Student: The target is a DUF4315 family protein from Holdemania: MEENKEEIQWITKIRRHFNLRIEIYKRKKTIKQCKKEILQTTLQLGKVTYQCFLNQKESEEIAALSSYIQQRLATVAELEQQIQQLRQGEEEQDFLDAMF

The starting antibody Fv, with heavy (HC) and light (LC) chains each numbered sequentially, is: VH: EVQLVESGGGLVQPGGSLRLSCAASGFTFKYKIMNWVRQAPGKGLEWVGEIEFESNGLTTHYAESVKGRFTISRDDSKNSLYLQMNSLKTEDTAVYYCARLDPGTNEGGLGGPGLDPWGQGTTVTVSS VL: DIVMTQTPLSLSVTPGQPASISCKSSQSLQLGNLATLLNWVLQKPGQSPQRLIYEVSNRDSGVPDRFSGSGSGTDFTLKISRVEAEDVGVYYCMQSLKLPTFGQGTKLEIK

This is the structural model for those sequences.
Amino acid sequence: MEENKEEIQWITKIRRHFNLRIEIYKRKKTIKQCKKEILQTTLQLGKVTYQCFLNQKESEEIAALSSYIQQRLATVAELEQQIQQLRQGEEEQDFLDAMF
Amino acid sequence: EVQLVESGGGLVQPGGSLRLSCAASGFTFKYKIMNWVRQAPGKGLEWVGEIEFESNGLTTHYAESVKGRFTISRDDSKNSLYLQMNSLKTEDTAVYYCARLDPGTNEGGLGGPGLDPWGQGTTVTVSS
Amino acid sequence: DIVMTQTPLSLSVTPGQPASISCKSSQSLQLGNLATLLNWVLQKPGQSPQRLIYEVSNRDSGVPDRFSGSGSGTDFTLKISRVEAEDVGVYYCMQSLKLPTFGQGTKLEIK
């Protein structure tokens, strides 16, 4: 009975750790994609801005591209916060496990 | 689970005021552009306005039909969106929805740019 | 503002038959080389709107594969390959390139 209880606790700890690594990996992958999109959108914004400067014209696309960049930057910040929260949660559970 | 719940609708006379609330849960509210959309009885959807997130200056934009009369605000500490409606007219009679602008990503299946989710709506009736 | 025009405004379909809805925007919905910001929204009877398709052709989670979106620039189409009773409601196209605007809606009914 005690051996079975210890096995269940060990399996639970391994599963928690594995699931945490998966959740962090998913978020890091999305951050990497967001950064690619930010770079691509920034390059397009530069092209449009330069053409508007040369032709002394305005483009509504500038505001749309800027909004897209800002939304992707906010997504990166949100995901980084979630990663930090996931790591803090693991540290708190490891502390509780160590007390018993 | 992501959820939006509107409240504060009711019956009001023309020229009156009303304040709508939208409670958000299941996502990080402070990173999202939030919107109000309305639907008059038997009619289609009409965008009312938006409020941006704090790091983008909390800028608001309004449909021409409500500009100067409606004010959108947010309280990120309470995960709440507000619509203050003043100088109400009978044509403001509608179901009012709050909706999140989902910025989406092309990976991970998180959705894409557009309004998702929508709340269940709250009814505003402007009548004598 | 970007004007969104849907046709038809009403559609009555025998179950199991296809349906097609057209949406035309007054200007291109393409954001550079990055995305085309056209969405389809469904409002079932007595319910709030729900997003169906984003970026022209991407189905939201839980949307059956009988729904497909296509188009580019200013011309877009939503197709339902085999209409089912649960598909009844009003379909709106919507753009998110600028301040959001909606089409007039297309009411889908079962014959």

Tutor: Every structure and binding effect here is computed, not measured.

Student: In the first trial, which direction does binding move with HC Pro103 to Trp?

Tutor: Downward, the prediction says. This CDR-H3 proline makes a backbone hydrogen bond to target Arg72, and with tryptophan no reliable pose emerges. Proline may hold the loop in shape, or the indole may be too bulky. The starting design remains the parent.

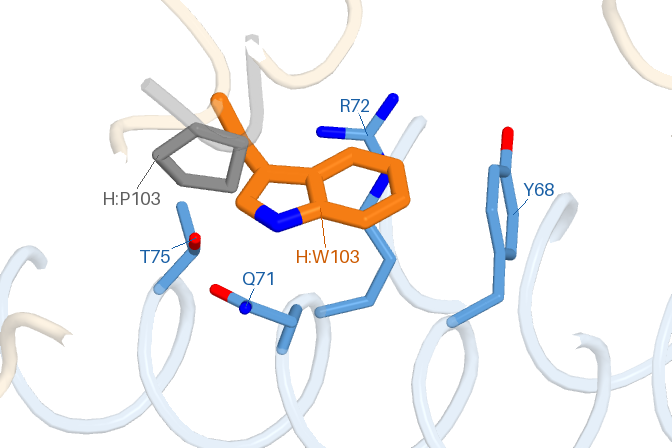
HC Pro103 to Trp, with the old side chain gray, the new one orange, and target Tyr68, Gln71, Arg72 and Thr75 blue. Dashes in these pictures mark polar contacts in a single prediction; the discussion ignores those that don't recur across predictions.

Student: I only have budget for improvements. Does HC Thr28 to Tyr with LC Lys98 to Arg qualify?

Tutor: It qualifies; predicted binding goes up. In CDR-H1, Thr28 touches and hydrogen-bonds to target Glu78. Tyrosine reaches further, lying against target Glu78, Gln81, Gln82 and Gln85 and hydrogen-bonding to the last. In CDR-L3, arginine keeps lysine's salt bridge to target Glu60 but not its packing. Elsewhere, LC Leu97 gains contact with target Ala64, and LC Gly32 loses its backbone bond to target Glu61. The ring's wider coverage plausibly helps, though this trial cannot apportion credit. Both mutations enter the parent.

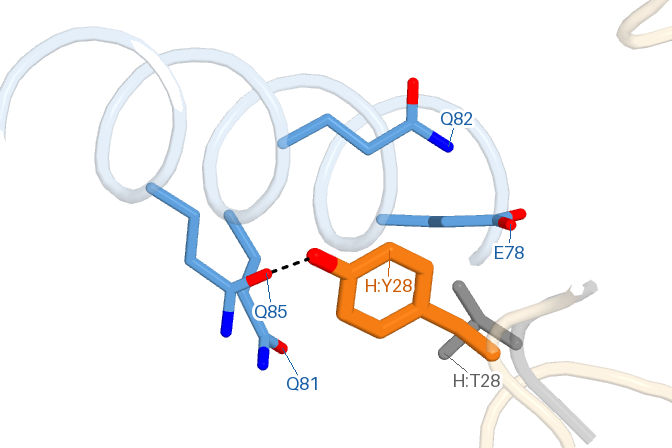
HC Thr28 to Tyr, with target Glu78, Gln81, Gln82 and Gln85.

Student: Sort HC Lys32 to Trp with HC Glu107 to Asp: stronger binder, weaker binder, or no change?

Tutor: A much weaker binder, as modelled, with no dependable pose. Tryptophan cannot replace the salt bridge between Lys32, in CDR-H1, and target Glu78. Glu107, in CDR-H3, has no steady contact, so the lost charge is the likelier cause, though not an isolated one. The parent stays.

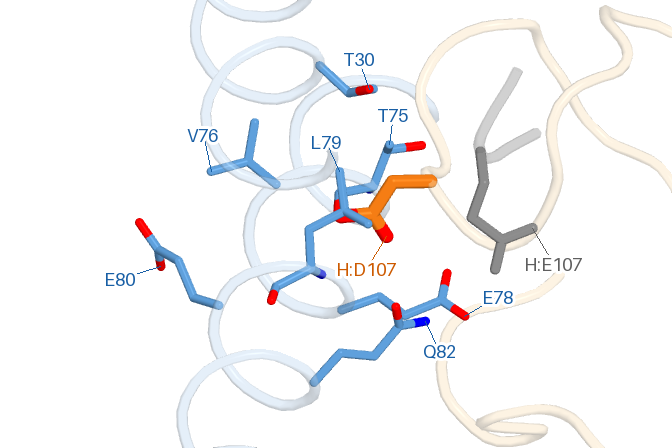
HC Glu107 to Asp, overlaid on the parent's pose, with target residues including Thr30, Thr75 and Glu78.

Student: How does HC Tyr28 to Ser with LC Leu34 to Tyr look?

Tutor: Very poor; predicted binding deteriorates sharply, and the placement becomes uncertain. Serine is probably too short to cover target Glu78 through Gln85. In CDR-L1, Leu34 rests against target Thr41, where a larger, more polar ring might fit badly. Either could be responsible, and neither is kept.

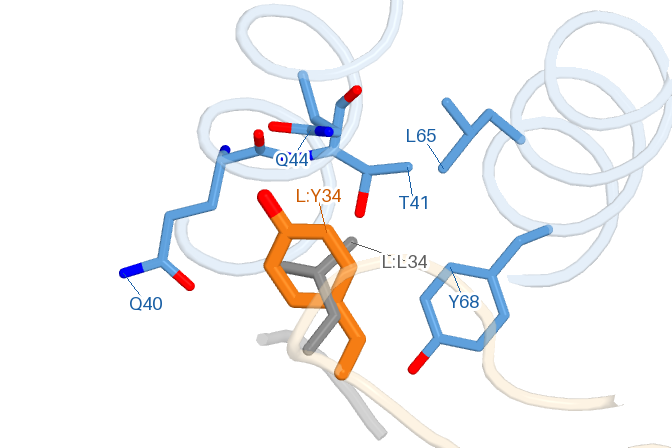
LC Leu34 to Tyr, with target Gln40, Thr41, Gln44, Leu65 and Tyr68.

Student: Is LC Leu34 to Phe alone favourable or unfavourable?

Tutor: Neither; it looks neutral in the model. Phenylalanine keeps the contact with target Thr41 and adds target Tyr68, while HC Tyr31 gains packing against target Gln81. A ring evidently fits, suggesting that the previous loss involves tyrosine's hydroxyl, the HC serine, or both. The added contacts bring no clear benefit, so leucine stays.

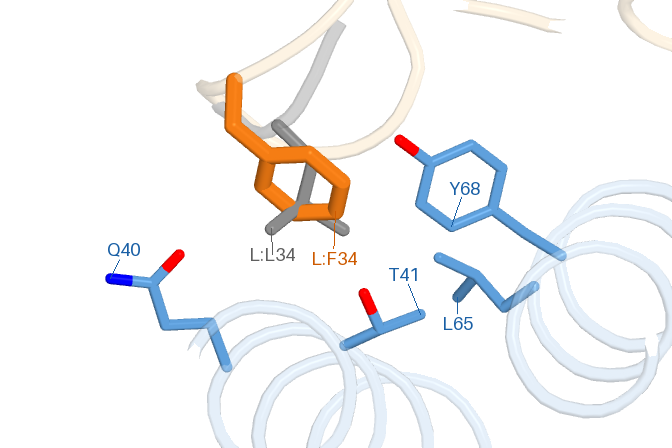
LC Leu34 to Phe, with target Gln40, Thr41, Leu65 and Tyr68.

Student: Which way does binding move with LC Leu97 to Pro?

Tutor: Steeply downward, by prediction. This CDR-L3 leucine sits against target Ala64, whereas the proline variant has no convincing pose. Proline shortens the side chain's reach, removes the backbone NH and may distort the loop. The parent is unchanged.

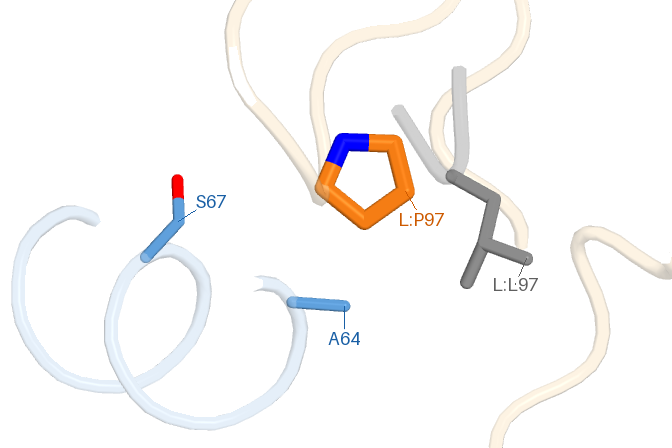
LC Leu97 to Pro, with target Ala64 and Ser67.

Student: Does HC Lys32 to Tyr with LC Arg98 to Met earn a place in my budget?

Tutor: It doesn't; computed binding drops a long way, and no trustworthy complex forms. The pair removes the positive charges that bridge to target Glu78 and Glu60, respectively. That suggests charge pairing matters on this acidic surface, although the separate effects are unknown. Both mutations are dropped.

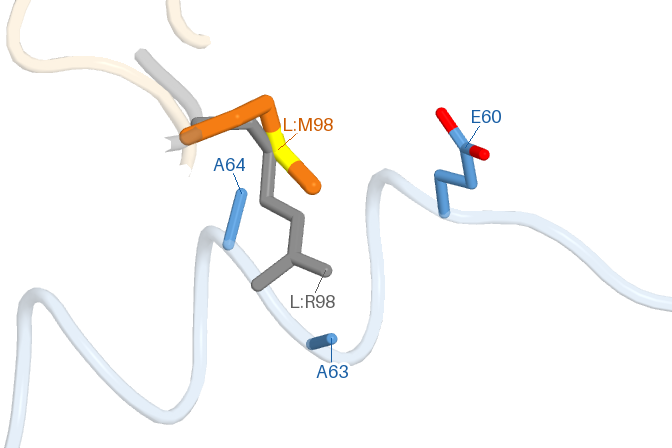
LC Arg98 to Met, with target Glu60, Ala63 and Ala64.

Student: Which bin takes HC Pro103 to Glu with LC Leu31 to Val: stronger, weaker or unchanged?

Tutor: Far weaker, in the prediction, with the pose unresolved. HC Pro103 bonds through its backbone to target Arg72, and Leu31, in CDR-L1, covers a hydrophobic patch of target Ala64, Leu65 and Tyr68. Valine may fall short of that patch. Glutamate, like tryptophan earlier, may loosen the HC loop. The parent stays.

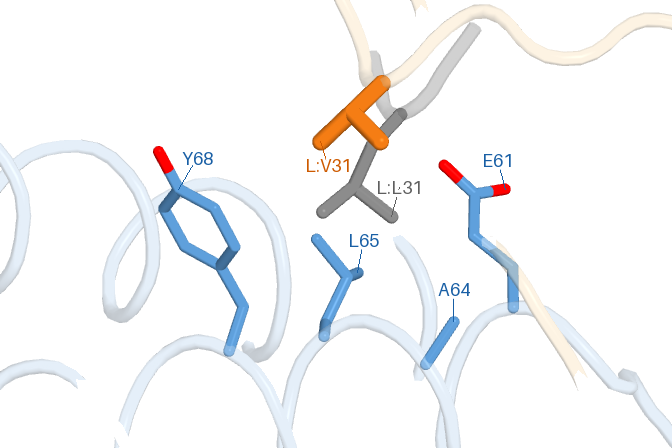
LC Leu31 to Val, overlaid on the parent's pose, with target Glu61, Ala64, Leu65 and Tyr68.

Student: How does HC Tyr31 to Met with HC Gly111 to Gln look?

Tutor: Very poor; expected binding falls heavily, and the antibody cannot be placed reliably. Tyr31, in CDR-H1, lies over target Ala74, Ala77 and Glu78 and hydrogen-bonds to target Gln81. Methionine has neither ring nor hydroxyl. Gly111, in CDR-H3, only grazes target Arg72, but a side chain there could crowd the loop. Neither mutation carries forward.

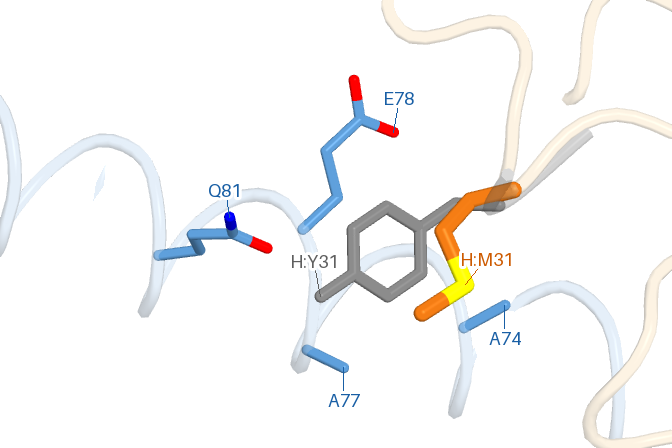
HC Tyr31 to Met, with target Ala74, Ala77, Glu78 and Gln81.

Student: State whether HC Leu58 to Tyr is favourable or unfavourable.

Tutor: Favourable, according to the prediction. Neither residue at this CDR-H2 position touches the target consistently, so the contacts don't explain the gain. This variant becomes the parent.

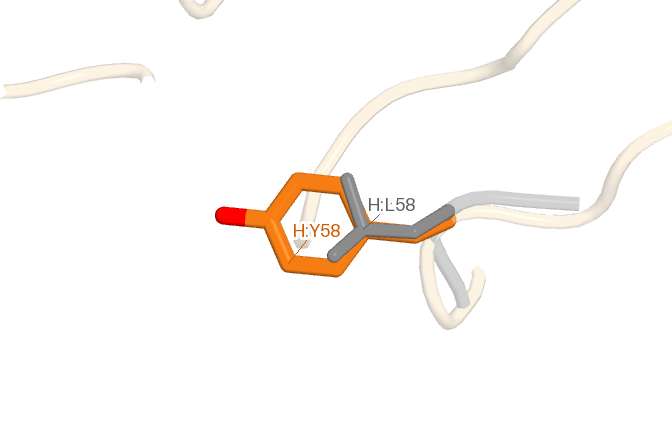
HC Leu58 to Tyr, with no target residue close enough to draw.

Student: Where does binding go with HC Gly109 to Asn?

Tutor: Nowhere much; predicted binding stays about flat. This CDR-H3 glycine has no steady partner, and asparagine merely brushes target Gln33, probably too lightly to matter. The parent keeps glycine.

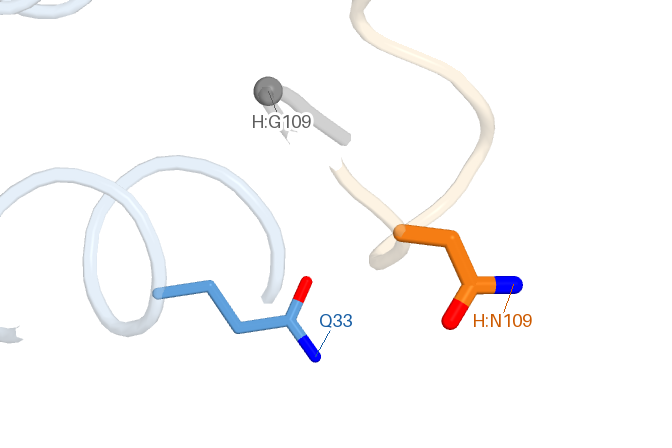
HC Gly109 to Asn, with target Gln33 and the parent overlaid on the variant's pose.

Student: Does HC Tyr31 to Leu qualify for my budget?

Tutor: It doesn't; modelled binding goes far down, leaving no credible pose. In the current parent, the tyrosine lies against target Ala77, Glu78 and Gln81, hydrogen-bonding to that glutamine. This time the mutation stands alone, and it suggests that hydrophobic bulk is insufficient: the site seems to need the flat ring, the hydroxyl, or both. Tyrosine stays.

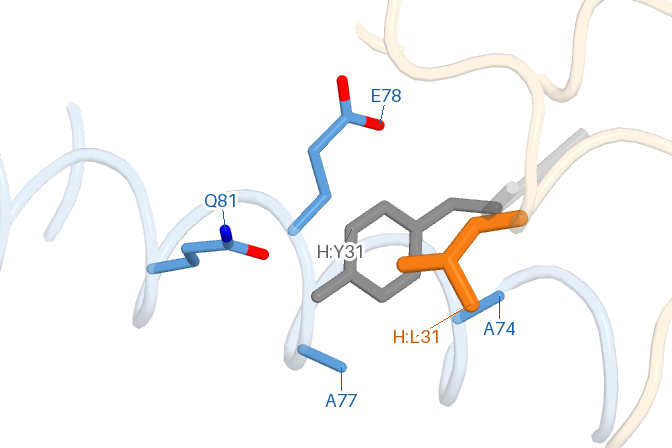
HC Tyr31 to Leu, with target Ala74, Ala77, Glu78 and Gln81.

Student: Sort LC Ala35 to Arg: stronger, weaker or no change?

Tutor: A stronger binder, as computed. This CDR-L1 alanine hardly reaches target Tyr68. Arginine hydrogen-bonds to it and forms a salt bridge with target Glu37. It also approaches target Arg72, a like charge, but the new bonds apparently outweigh any repulsion. Meanwhile, HC Leu110 gains a backbone hydrogen bond to target Gln33, and HC Pro113 loses its packing against target Gln71. The arginine joins the parent.

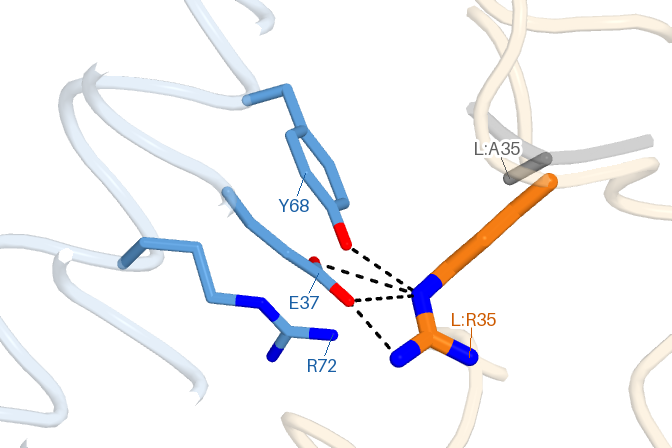
LC Ala35 to Arg, with target Glu37, Tyr68 and Arg72.

Student: How does LC Arg98 to Lys look?

Tutor: Poor; predicted binding deteriorates. In this parent, the arginine rests against target Ala63 and Ala64 rather than bridging to target Glu60. Lysine only skims target Glu60 and Ala64. HC Asn56 and LC Arg35 gain packing against target Gln70 and Tyr68, respectively, but HC Leu110 loses its bond to target Gln33. Since the charge is unchanged, arginine's length and broad tip probably matter. It is retained.

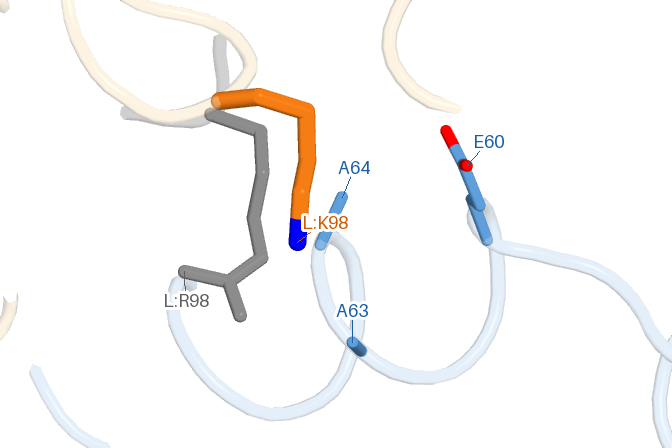
LC Arg98 to Lys, with target Glu60, Ala63 and Ala64.

Student: Is HC Glu52 to Asp with HC Asn56 to Ser favourable or unfavourable?

Tutor: Neither; the prediction is about neutral. Both CDR-H2 side chains shorten. HC Glu52 grazes target Ser67 and Gln70, and aspartate only the latter. Serine gives up asparagine's hydrogen bond to target Gln70 for a faint touch. That bond seems dispensable, unless the mutations offset each other. The parent stays.

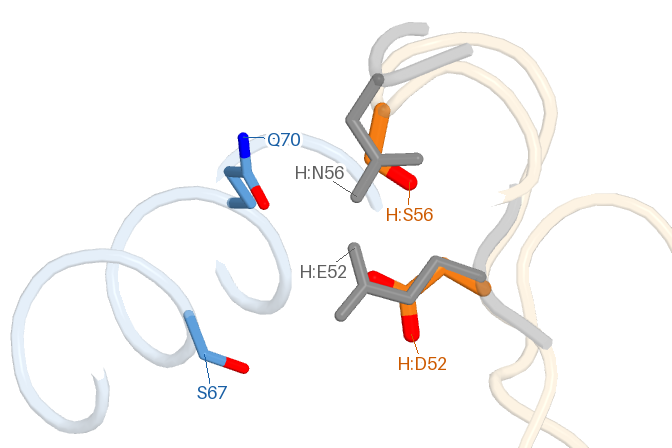
HC Glu52 to Asp and HC Asn56 to Ser, with target Ser67 and Gln70.

Student: Which design is best overall?

Tutor: The one combining HC Thr28 to Tyr, HC Leu58 to Tyr, LC Ala35 to Arg and LC Lys98 to Arg. It is predicted to bind far better than the start, with a confidently modelled interface: VH: EVQLVESGGGLVQPGGSLRLSCAASGFYFKYKIMNWVRQAPGKGLEWVGEIEFESNGYTTHYAESVKGRFTISRDDSKNSLYLQMNSLKTEDTAVYYCARLDPGTNEGGLGGPGLDPWGQGTTVTVSS VL: DIVMTQTPLSLSVTPGQPASISCKSSQSLQLGNLRTLLNWVLQKPGQSPQRLIYEVSNRDSGVPDRFSGSGSGTDFTLKISRVEAEDVGVYYCMQSLRLPTFGQGTKLEIK

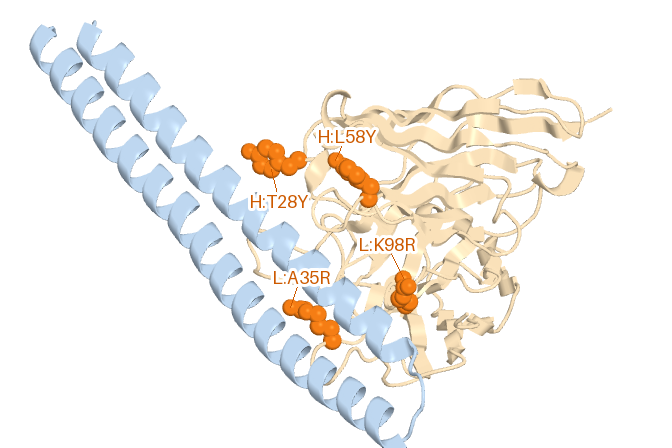
The final complex, with the target pale blue, the binder pale orange, and side chains that differ from the start as orange spheres.

Student: What does this target want from a binder?

Tutor: Along the target helix from Ala77 to Gln85, the predictions favour tyrosines at HC 28 and 31, which both pack and hydrogen-bond, and a positive HC Lys32 opposite target Glu78. Of these, only HC Tyr31 is tested alone.

They favour arginine at LC 35, reaching target Glu37 and Tyr68, and at LC 98, against target Ala63 and Ala64. Leucines at LC 31 and 97 cover the hydrophobic patch around target Ala64. In CDR-H3, the backbones of Pro103 and Gly111 bond to target Arg72, and that of Leu110 to target Gln33. HC Tyr58 is preferred for reasons unseen.

The predictions argue against leucine at HC 31, tryptophan at HC 103, proline at LC 97, lysine at LC 98 and, less certainly, aromatic replacements for HC Lys32.